The target is a Clostridial hydrophobic W protein from Streptomycetaceae.

Target sequence: MRKSPTMALAGALLALGSSLVGVGTARAAGSGQSGAGTAQAAANRVVCYEAHVAGIGWESAYSCNGAMAGTTGEGRAVEALRFVTVGMSGLCARAHVSTIGWQPWICVGDNATLEIGTTGQSLPIEAVEFQTQGGSVAANAHLSGYGWQGWVAGGRITVGTTGQNRSIEAIMVTP

The binder is an antibody Fv with this starting sequence: VH: EVQLVESGGGLVQPKGSLKLSCAASGFTFSDTEMNWVRQAPGKGLEWVARIRNKPYGYVTYYADSVKDRFTISRDDSQSMLYLQMNNLKTEDTAMYYCVRSNKTYWGQGTSVTVSS VL: DIQMTQSPASLSASVGETVTITCRASGNLLNKVAWFQQKQGKSPQLLVYNANTLDDGVPSRFSGSGSGTQYSLKINSLQPEDFGSYYCQHSTKDGLTFGGGTKLEIK

Predicted starting complex, target first:
Amino acid sequence: MRKSPTMALAGALLALGSSLVGVGTARAAGSGQSGAGTAQAAANRVVCYEAHVAGIGWESAYSCNGAMAGTTGEGRAVEALRFVTVGMSGLCARAHVSTIGWQPWICVGDNATLEIGTTGQSLPIEAVEFQTQGGSVAANAHLSGYGWQGWVAGGRITVGTTGQNRSIEAIMVTP
Amino acid sequence: EVQLVESGGGLVQPKGSLKLSCAASGFTFSDTEMNWVRQAPGKGLEWVARIRNKPYGYVTYYADSVKDRFTISRDDSQSMLYLQMNNLKTEDTAMYYCVRSNKTYWGQGTSVTVSS
Amino acid sequence: DIQMTQSPASLSASVGETVTITCRASGNLLNKVAWFQQKQGKSPQLLVYNANTLDDGVPSRFSGSGSGTQYSLKINSLQPEDFGSYYCQHSTKDGLTFGGGTKLEIK
Repeated sequence: MRKSPTMALAGALLALGSSLVGVGTARAAGSGQSGAGTAQAAANRVVCYEAHVAGIGWESAYSCNGAMAGTTGEGRAVEALRFVTVGMSGLCARAHVSTIGWQPWICVGDNATLEIGTTGQSLPIEAVEFQTQGGSVAANAHLSGYGWQGWVAGGRITVGTTGQNRSIEAIMVTP
Repeated sequence: EVQLVESGGGLVQPKGSLKLSCAASGFTFSDTEMNWVRQAPGKGLEWVARIRNKPYGYVTYYADSVKDRFTISRDDSQSMLYLQMNNLKTEDTAMYYCVRSNKTYWGQGTSVTVSS
Repeated sequence: DIQMTQSPASLSASVGETVTITCRASGNLLNKVAWFQQKQGKSPQLLVYNANTLDDGVPSRFSGSGSGTQYSLKINSLQPEDFGSYYCQHSTKDGLTFGGGTKLEIK
């Protein structure tokens, strides 16, 4: 049974840096997020991200709150990622990079740019690990030779694989 | 070495049409997003339209001021960008620039004057 | 929609002075900020991209800085050829957003 990936919530909460980011089909995200009650005003939690895509370079715009960054069906690895958060008390992340292994954790507060992976070296990201200062983050990754792995959520999560020579081709992240 | 050469501008009456062209060379055109940006005489820069490259489905975007009147298109085999402008208004009078994203590069522009 | 406010709208300074132009946004620009110089009668030319990376051939007296919602272009030791207009620019999926511009006049 196919379940609708209603997890495209990221586009619905484009109050700040996401007002023009996550464009394309993510505009449907203007629906349905008002159910958070009193937490809605204080819980404008936003994560925006963009991919450095093999052959293309950095994407021209960010994707936010569940919108896809990267490509599918193109055989193009994500080589680096940038993140910014609002209302999340920041984010920690690290990438597992082909031939290098895990990079060190990088942690930033809200409104600061967090960059993982490499550019100019043609080295795919194979996995990404996220850690929050509180609350939860969810992510899904499209893996070479496999497709979308499925959503993972929690205070510390990993998407992608290690040791399988499998690149991440696209990613979705939501608070 | 990168070149963007616009053409097709001119004098046109209101409600008229023009088609602008931009010939690209010195880079892999099919790997880039392309834009049109205009500048009215004595005014600032105003984005007009964008077309994404093939991996992103050639999706197009328009400023509200030109939506439903202008059509951006591209021909990757010829490395050409186009802007079809219909139902032109006097406020469309501007220098029109062909602009590459990723790393940004500007053409020299082509002048469009809409006057009765 | 992200709105960008560029200040000052105009600026007069003497050769040799240092000037700073600021671009503020209603939301995080994620370092997707470029700065352009436009001399009268010419097309804009790229100075800085990705907030702080100088384009090839741009004199080192130009520098970009900032993050989040505020970005700046600094011109050290102003030269006569720096006269003109300056624009910040942000790129989104929906298109490009420009600051209103700063006209720099040399005293």

The site spans target strands and loops, mixing hydrophobic residues such as I56, Y62 and V84 with polar S60 and charged E50, E59 and R76. All structures and binding outcomes here come from computation, not experiment. Binder residues are labelled heavy or light and numbered sequentially along each chain; unlabelled residues belong to the target. Each round mutates the parent sequence, the best design so far.

## Round 1

Heavy Y56 rests against target I56, E59 and T71 and hydrogen-bonds to E59. Light L30 nestles against C48, Y62 and V84, while light T92 and K93 graze A61. If built, would heavy Y56L + light L30Y + light T92S + light K93A beat the parent at binding?

Prediction: Probably not; it falls far short. No reliable binding pose emerges. Disturbing two packing patches is a plausible cause, though the mutations cannot be judged separately.

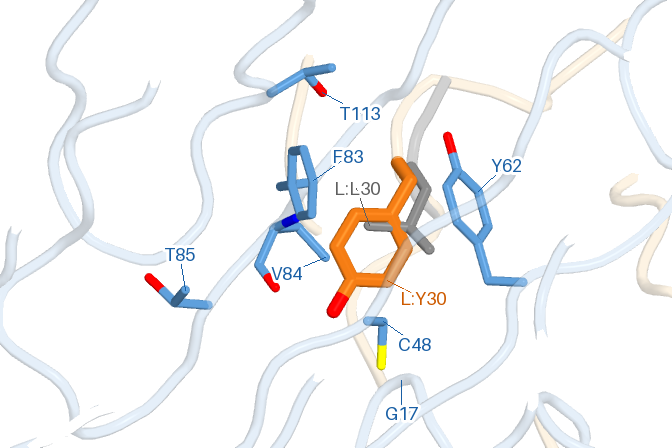
Light L30Y is overlaid on the parent pose near target C48, Y62 and V84, with the old side chain gray, the new one orange and target residues blue. Throughout, dashed lines are the polar contacts of just the one model drawn; only those that persist from model to model count as bonds in the text.

## Round 2

Heavy Y56 offers its ring to target I56, E59 and T71, plus a hydrogen bond to E59. Is heavy Y56N neutral for binding?

Prediction: No, it is strongly detrimental. The antibody can no longer be placed with confidence. Asparagine can form hydrogen bonds, but probably lacks the reach and broad packing surface of tyrosine.

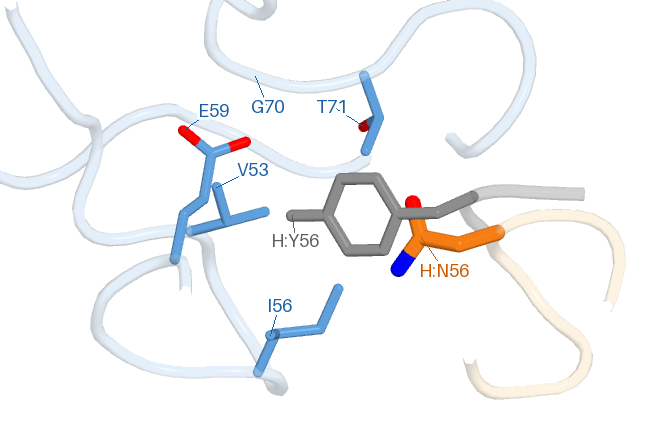
Heavy Y56N is overlaid on the parent pose beside target I56, E59 and T71.

## Round 3

Heavy P55 lies against target I56 and E74, next to heavy Y56 on I56, E59 and T71. Light G27 has no stable contact, and light T92 brushes A61. Suppose heavy P55H + heavy Y56N + light G27S + light T92Q were present: would this be a poorer binder?

Prediction: Yes, a much poorer one, with no dependable pose. Heavy Y56N is damaging alone and could explain the result, leaving the other mutations unjudged.

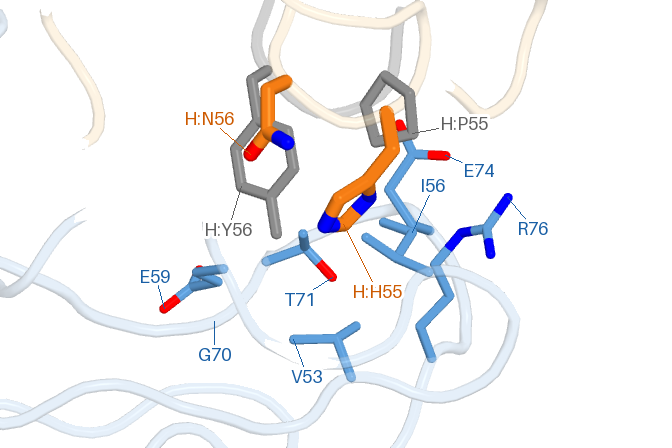
Heavy P55H + heavy Y56N are overlaid on the parent pose near target I56, E59, T71 and E74.

## Round 4

Light D94, in CDR-L3, makes no lasting contact with the target. Would light D94L be a gain or a loss for binding?

Prediction: A loss. The leucine finds no steady partner either, and the pose shifts. Heavy N102 now meets target S60, while light K93 touches S63 and hydrogen-bonds to the M68 backbone. These added contacts do not explain the decline; replacing a charge with a hydrophobic group may alter the loop.

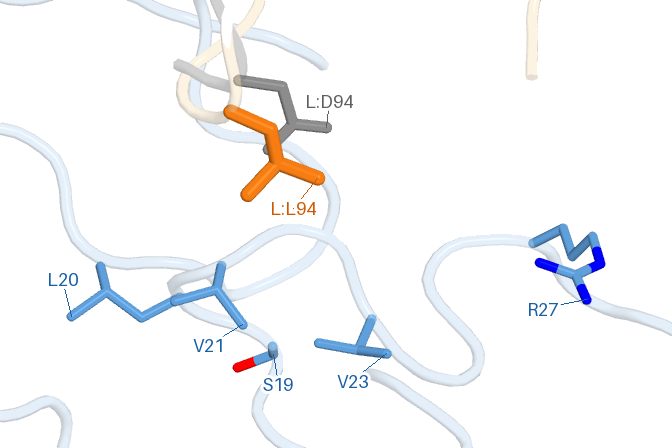
Light D94L is shown with target S19, L20, V21, V23 and R27.

## Round 5

Heavy R52 only skims target S60, whereas light L30 sits against C48, Y62 and V84. Would a heavy R52K + light L30Q variant bind better than the parent?

Prediction: Probably not; it fares far worse and lacks a convincing pose. Lysine preserves the positive charge, so polar glutamine on a hydrophobic patch is the likelier culprit, although neither mutation is tested alone.

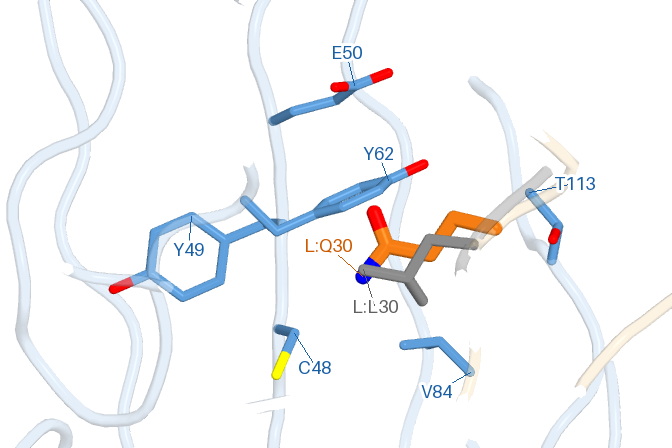
Light L30Q is overlaid on the parent pose by target C48, Y62 and V84.

## Round 6

Heavy E33, in CDR-H1, hydrogen-bonds to target S60. Is heavy E33A a neutral change as far as binding goes?

Prediction: No, it is very harmful, leaving no trustworthy pose. Alanine's methyl group cannot accept a hydrogen bond, which suggests that the glutamate's link to S60 helps position the antibody.

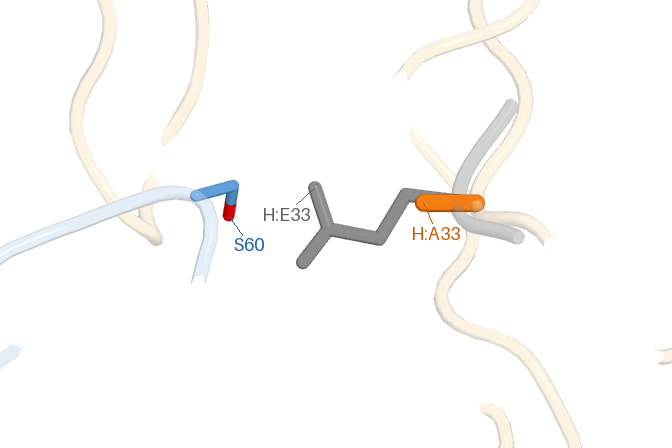
Heavy E33A is overlaid on the parent pose next to target S60.

## Round 7

Heavy R50 hydrogen-bonds to target S60, heavy R52 grazes it, and heavy N102 brushes W58 and S60. Heavy Y56 covers I56, E59 and T71. With heavy R50N + heavy R52Q + heavy Y56M + heavy N102D, would binding be poorer?

Prediction: Yes, far poorer. No clear pose is found. Losing the tyrosine may be enough, and making the surroundings of S60 more negative could add to the damage.

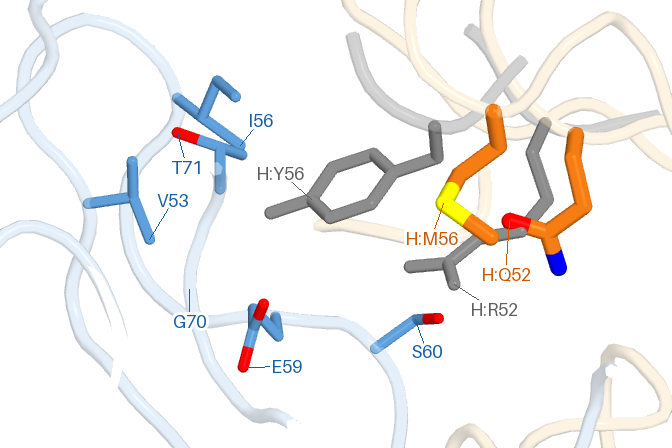
Heavy Y56M + heavy R52Q are overlaid on the parent pose near target I56, E59, S60 and T71.

## Round 8

Heavy E33 and heavy Y56 hydrogen-bond to target S60 and E59, respectively. Light N50 just reaches R82, and light T97 has no regular partner. Would heavy E33S + heavy Y56F + light N50D + light T97D be a gain or a loss for binding?

Prediction: A large loss, with the pose left uncertain. Phenylalanine keeps the ring but lacks the hydroxyl, and serine is shorter than glutamate, so both hydrogen bonds may suffer. The added aspartates could also contribute.

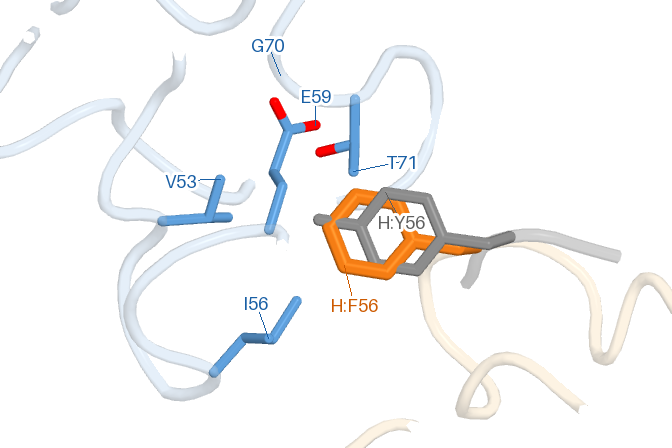
Heavy Y56F is shown with target I56, E59 and T71.

## Round 9

Light S91, in CDR-L3, hydrogen-bonds to the backbone of target S60. Assuming light S91Q were built, would it outbind the parent?

Prediction: Probably not; they are about even. Glutamine lies against S60 instead of bonding to it, perhaps trading one modest interaction for another. The starting design remains the parent.

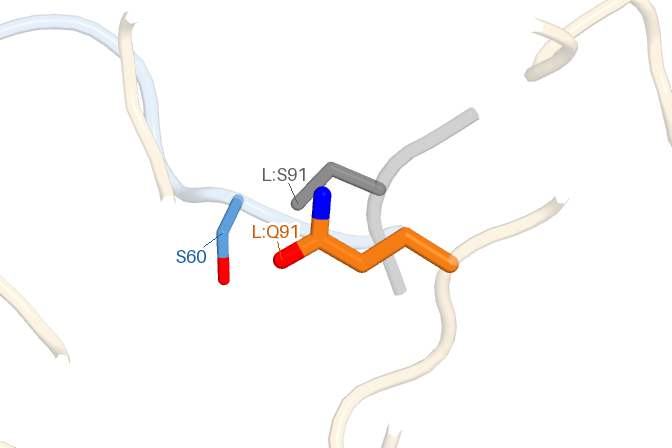
Light S91Q is shown beside target S60.

## Round 10

Heavy E33 and heavy R50 both hydrogen-bond to target S60, and heavy Y56 engages I56, E59 and T71. Light D94 has no consistent contact. Is heavy E33K + heavy R50H + heavy Y56P + light D94E neutral for binding?

Prediction: No, it is severely detrimental, and no credible pose remains. Charge reversal and a shorter side chain probably disrupt the bonds to S60, while proline removes the aromatic ring and may distort CDR-H2.

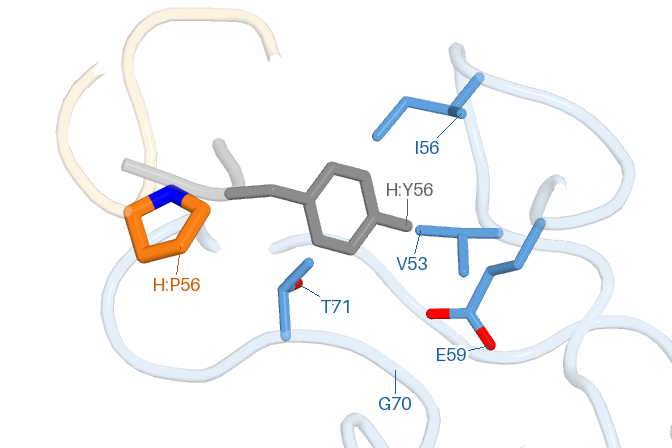
Heavy Y56P is overlaid on the parent pose near target I56, E59 and T71.

## Round 11

Heavy D31, in CDR-H1, makes glancing contact with target G55, I56 and R76. Light D55, in CDR-L2, has no stable contact. Suppose heavy D31N + light D55E were present: would the antibody become a poorer binder?

Prediction: No, a better one. Heavy N31 settles against G55 and hydrogen-bonds to its backbone and to R76. Unlike aspartate, asparagine can donate a side-chain hydrogen bond as well as accept one, which may suit this loop. Its effect is not isolated, and both mutations enter the parent sequence.

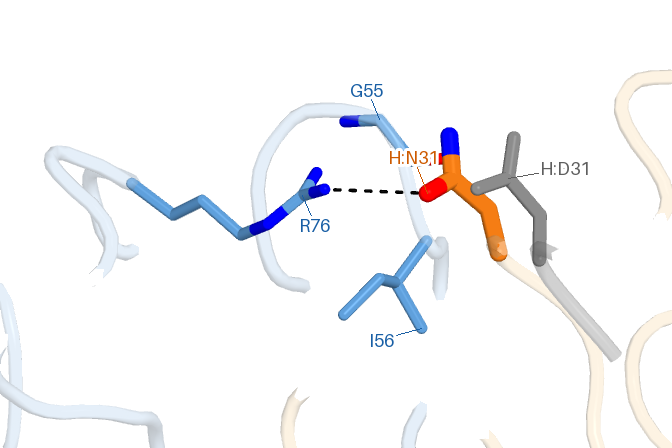
Heavy D31N is shown with target G55, I56 and R76.

## Round 12

In the new parent, heavy Y56 still contacts target I56, E59 and T71, while light E55 has no steady partner. Would heavy Y56K + light E55D be a gain or a loss for binding?

Prediction: A large loss, without a reliable pose. Lysine could in principle pair with E59, but apparently cannot replace the tyrosine. The light chain mutation merely restores the starting residue, making it the less likely cause.

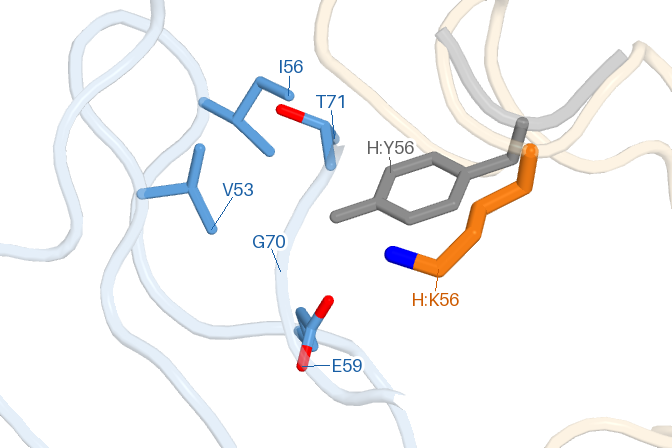
Heavy Y56K is overlaid on the parent pose beside target I56, E59 and T71.

## Round 13

Light L96, in CDR-L3, makes no sustained target contact. If light L96W were built, would it beat the parent at binding?

Prediction: Most likely, yes. The tryptophan has no steady target contact either, the pose shifts, and heavy N31 loses its bond to R76. The contacts do not explain the gain, though the larger ring might brace neighbouring loops. Light L96W is carried forward.

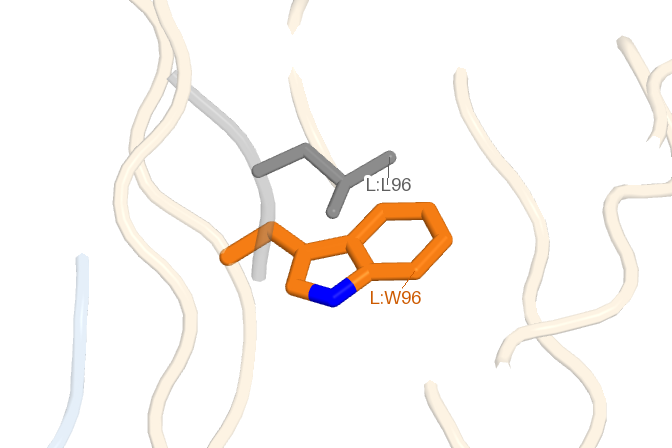
Light L96W is shown with no target residue close enough to draw.

## Round 14

Heavy P55 leans on target I56 and E74, and light T92 grazes A61. Heavy T104 and light G95 lack stable contacts. Is heavy P55A + heavy T104D + light T92S + light G95S neutral for binding?

Prediction: No, it is beneficial. Heavy A55 keeps only the E74 contact, and light S92 brushes S60 and Y62. As the pose shifts, heavy Y56 leaves I56, and heavy N102 and light S91 lose their hydrogen bonds to the W58 and S60 backbones, respectively. These losses do not account for the gain, which may reflect altered loop shapes. All four mutations are kept, with none individually credited.

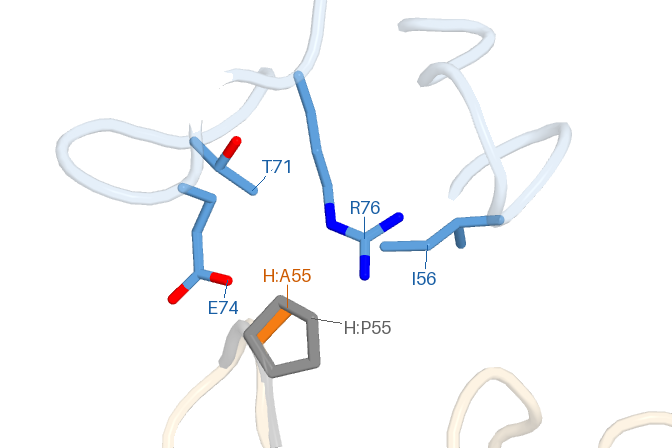
Heavy P55A is shown with target I56, T71, E74 and R76.

## Which design comes out best?

The round 14 design is predicted to bind far better than the start, with a confidently modelled interface. It carries heavy D31N + heavy P55A + heavy T104D + light D55E + light T92S + light G95S + light L96W.

Final sequence: VH: EVQLVESGGGLVQPKGSLKLSCAASGFTFSNTEMNWVRQAPGKGLEWVARIRNKAYGYVTYYADSVKDRFTISRDDSQSMLYLQMNNLKTEDTAMYYCVRSNKDYWGQGTSVTVSS VL: DIQMTQSPASLSASVGETVTITCRASGNLLNKVAWFQQKQGKSPQLLVYNANTLEDGVPSRFSGSGSGTQYSLKINSLQPEDFGSYYCQHSSKDSWTFGGGTKLEIK

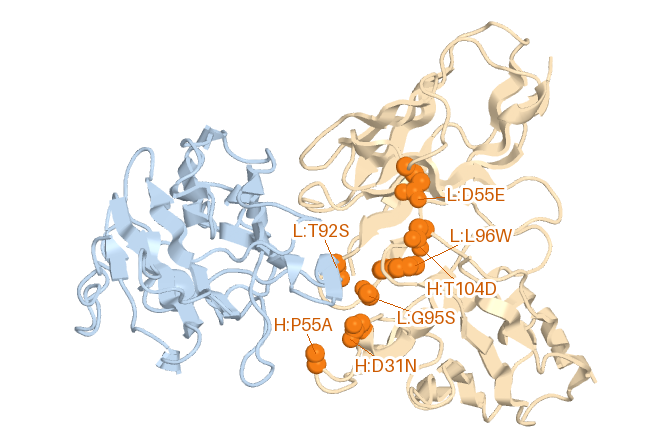
The final complex shows the target in pale blue and the binder in pale orange, with side chains that differ from the start as orange spheres.

## What does this target want from a binder?

On the heavy chain, the predictions most clearly favor Y56, an aromatic hydrogen-bonding residue against target E59 and T71, and heavy E33, a long acceptor for S60. Heavy R50 also bonds to S60, though it is never mutated alone. An amide at heavy 31 appears to suit the G55 backbone.

On the light chain, the favored design places hydrophobic light L30 against C48, Y62 and V84, and positive light K32 in a salt bridge with E50, despite nearby R82. Light K32 and light K93 rest on Y62, while light N28 and light N31 hydrogen-bond to N111, the latter also to T113. Positions without steady contacts matter too, as tryptophan is favored over leucine at light 96.

The predictions argue against replacing heavy Y56, trimming heavy E33 or putting leucine at light 94. More tentatively, they discourage polar or bulkier replacements for light L30.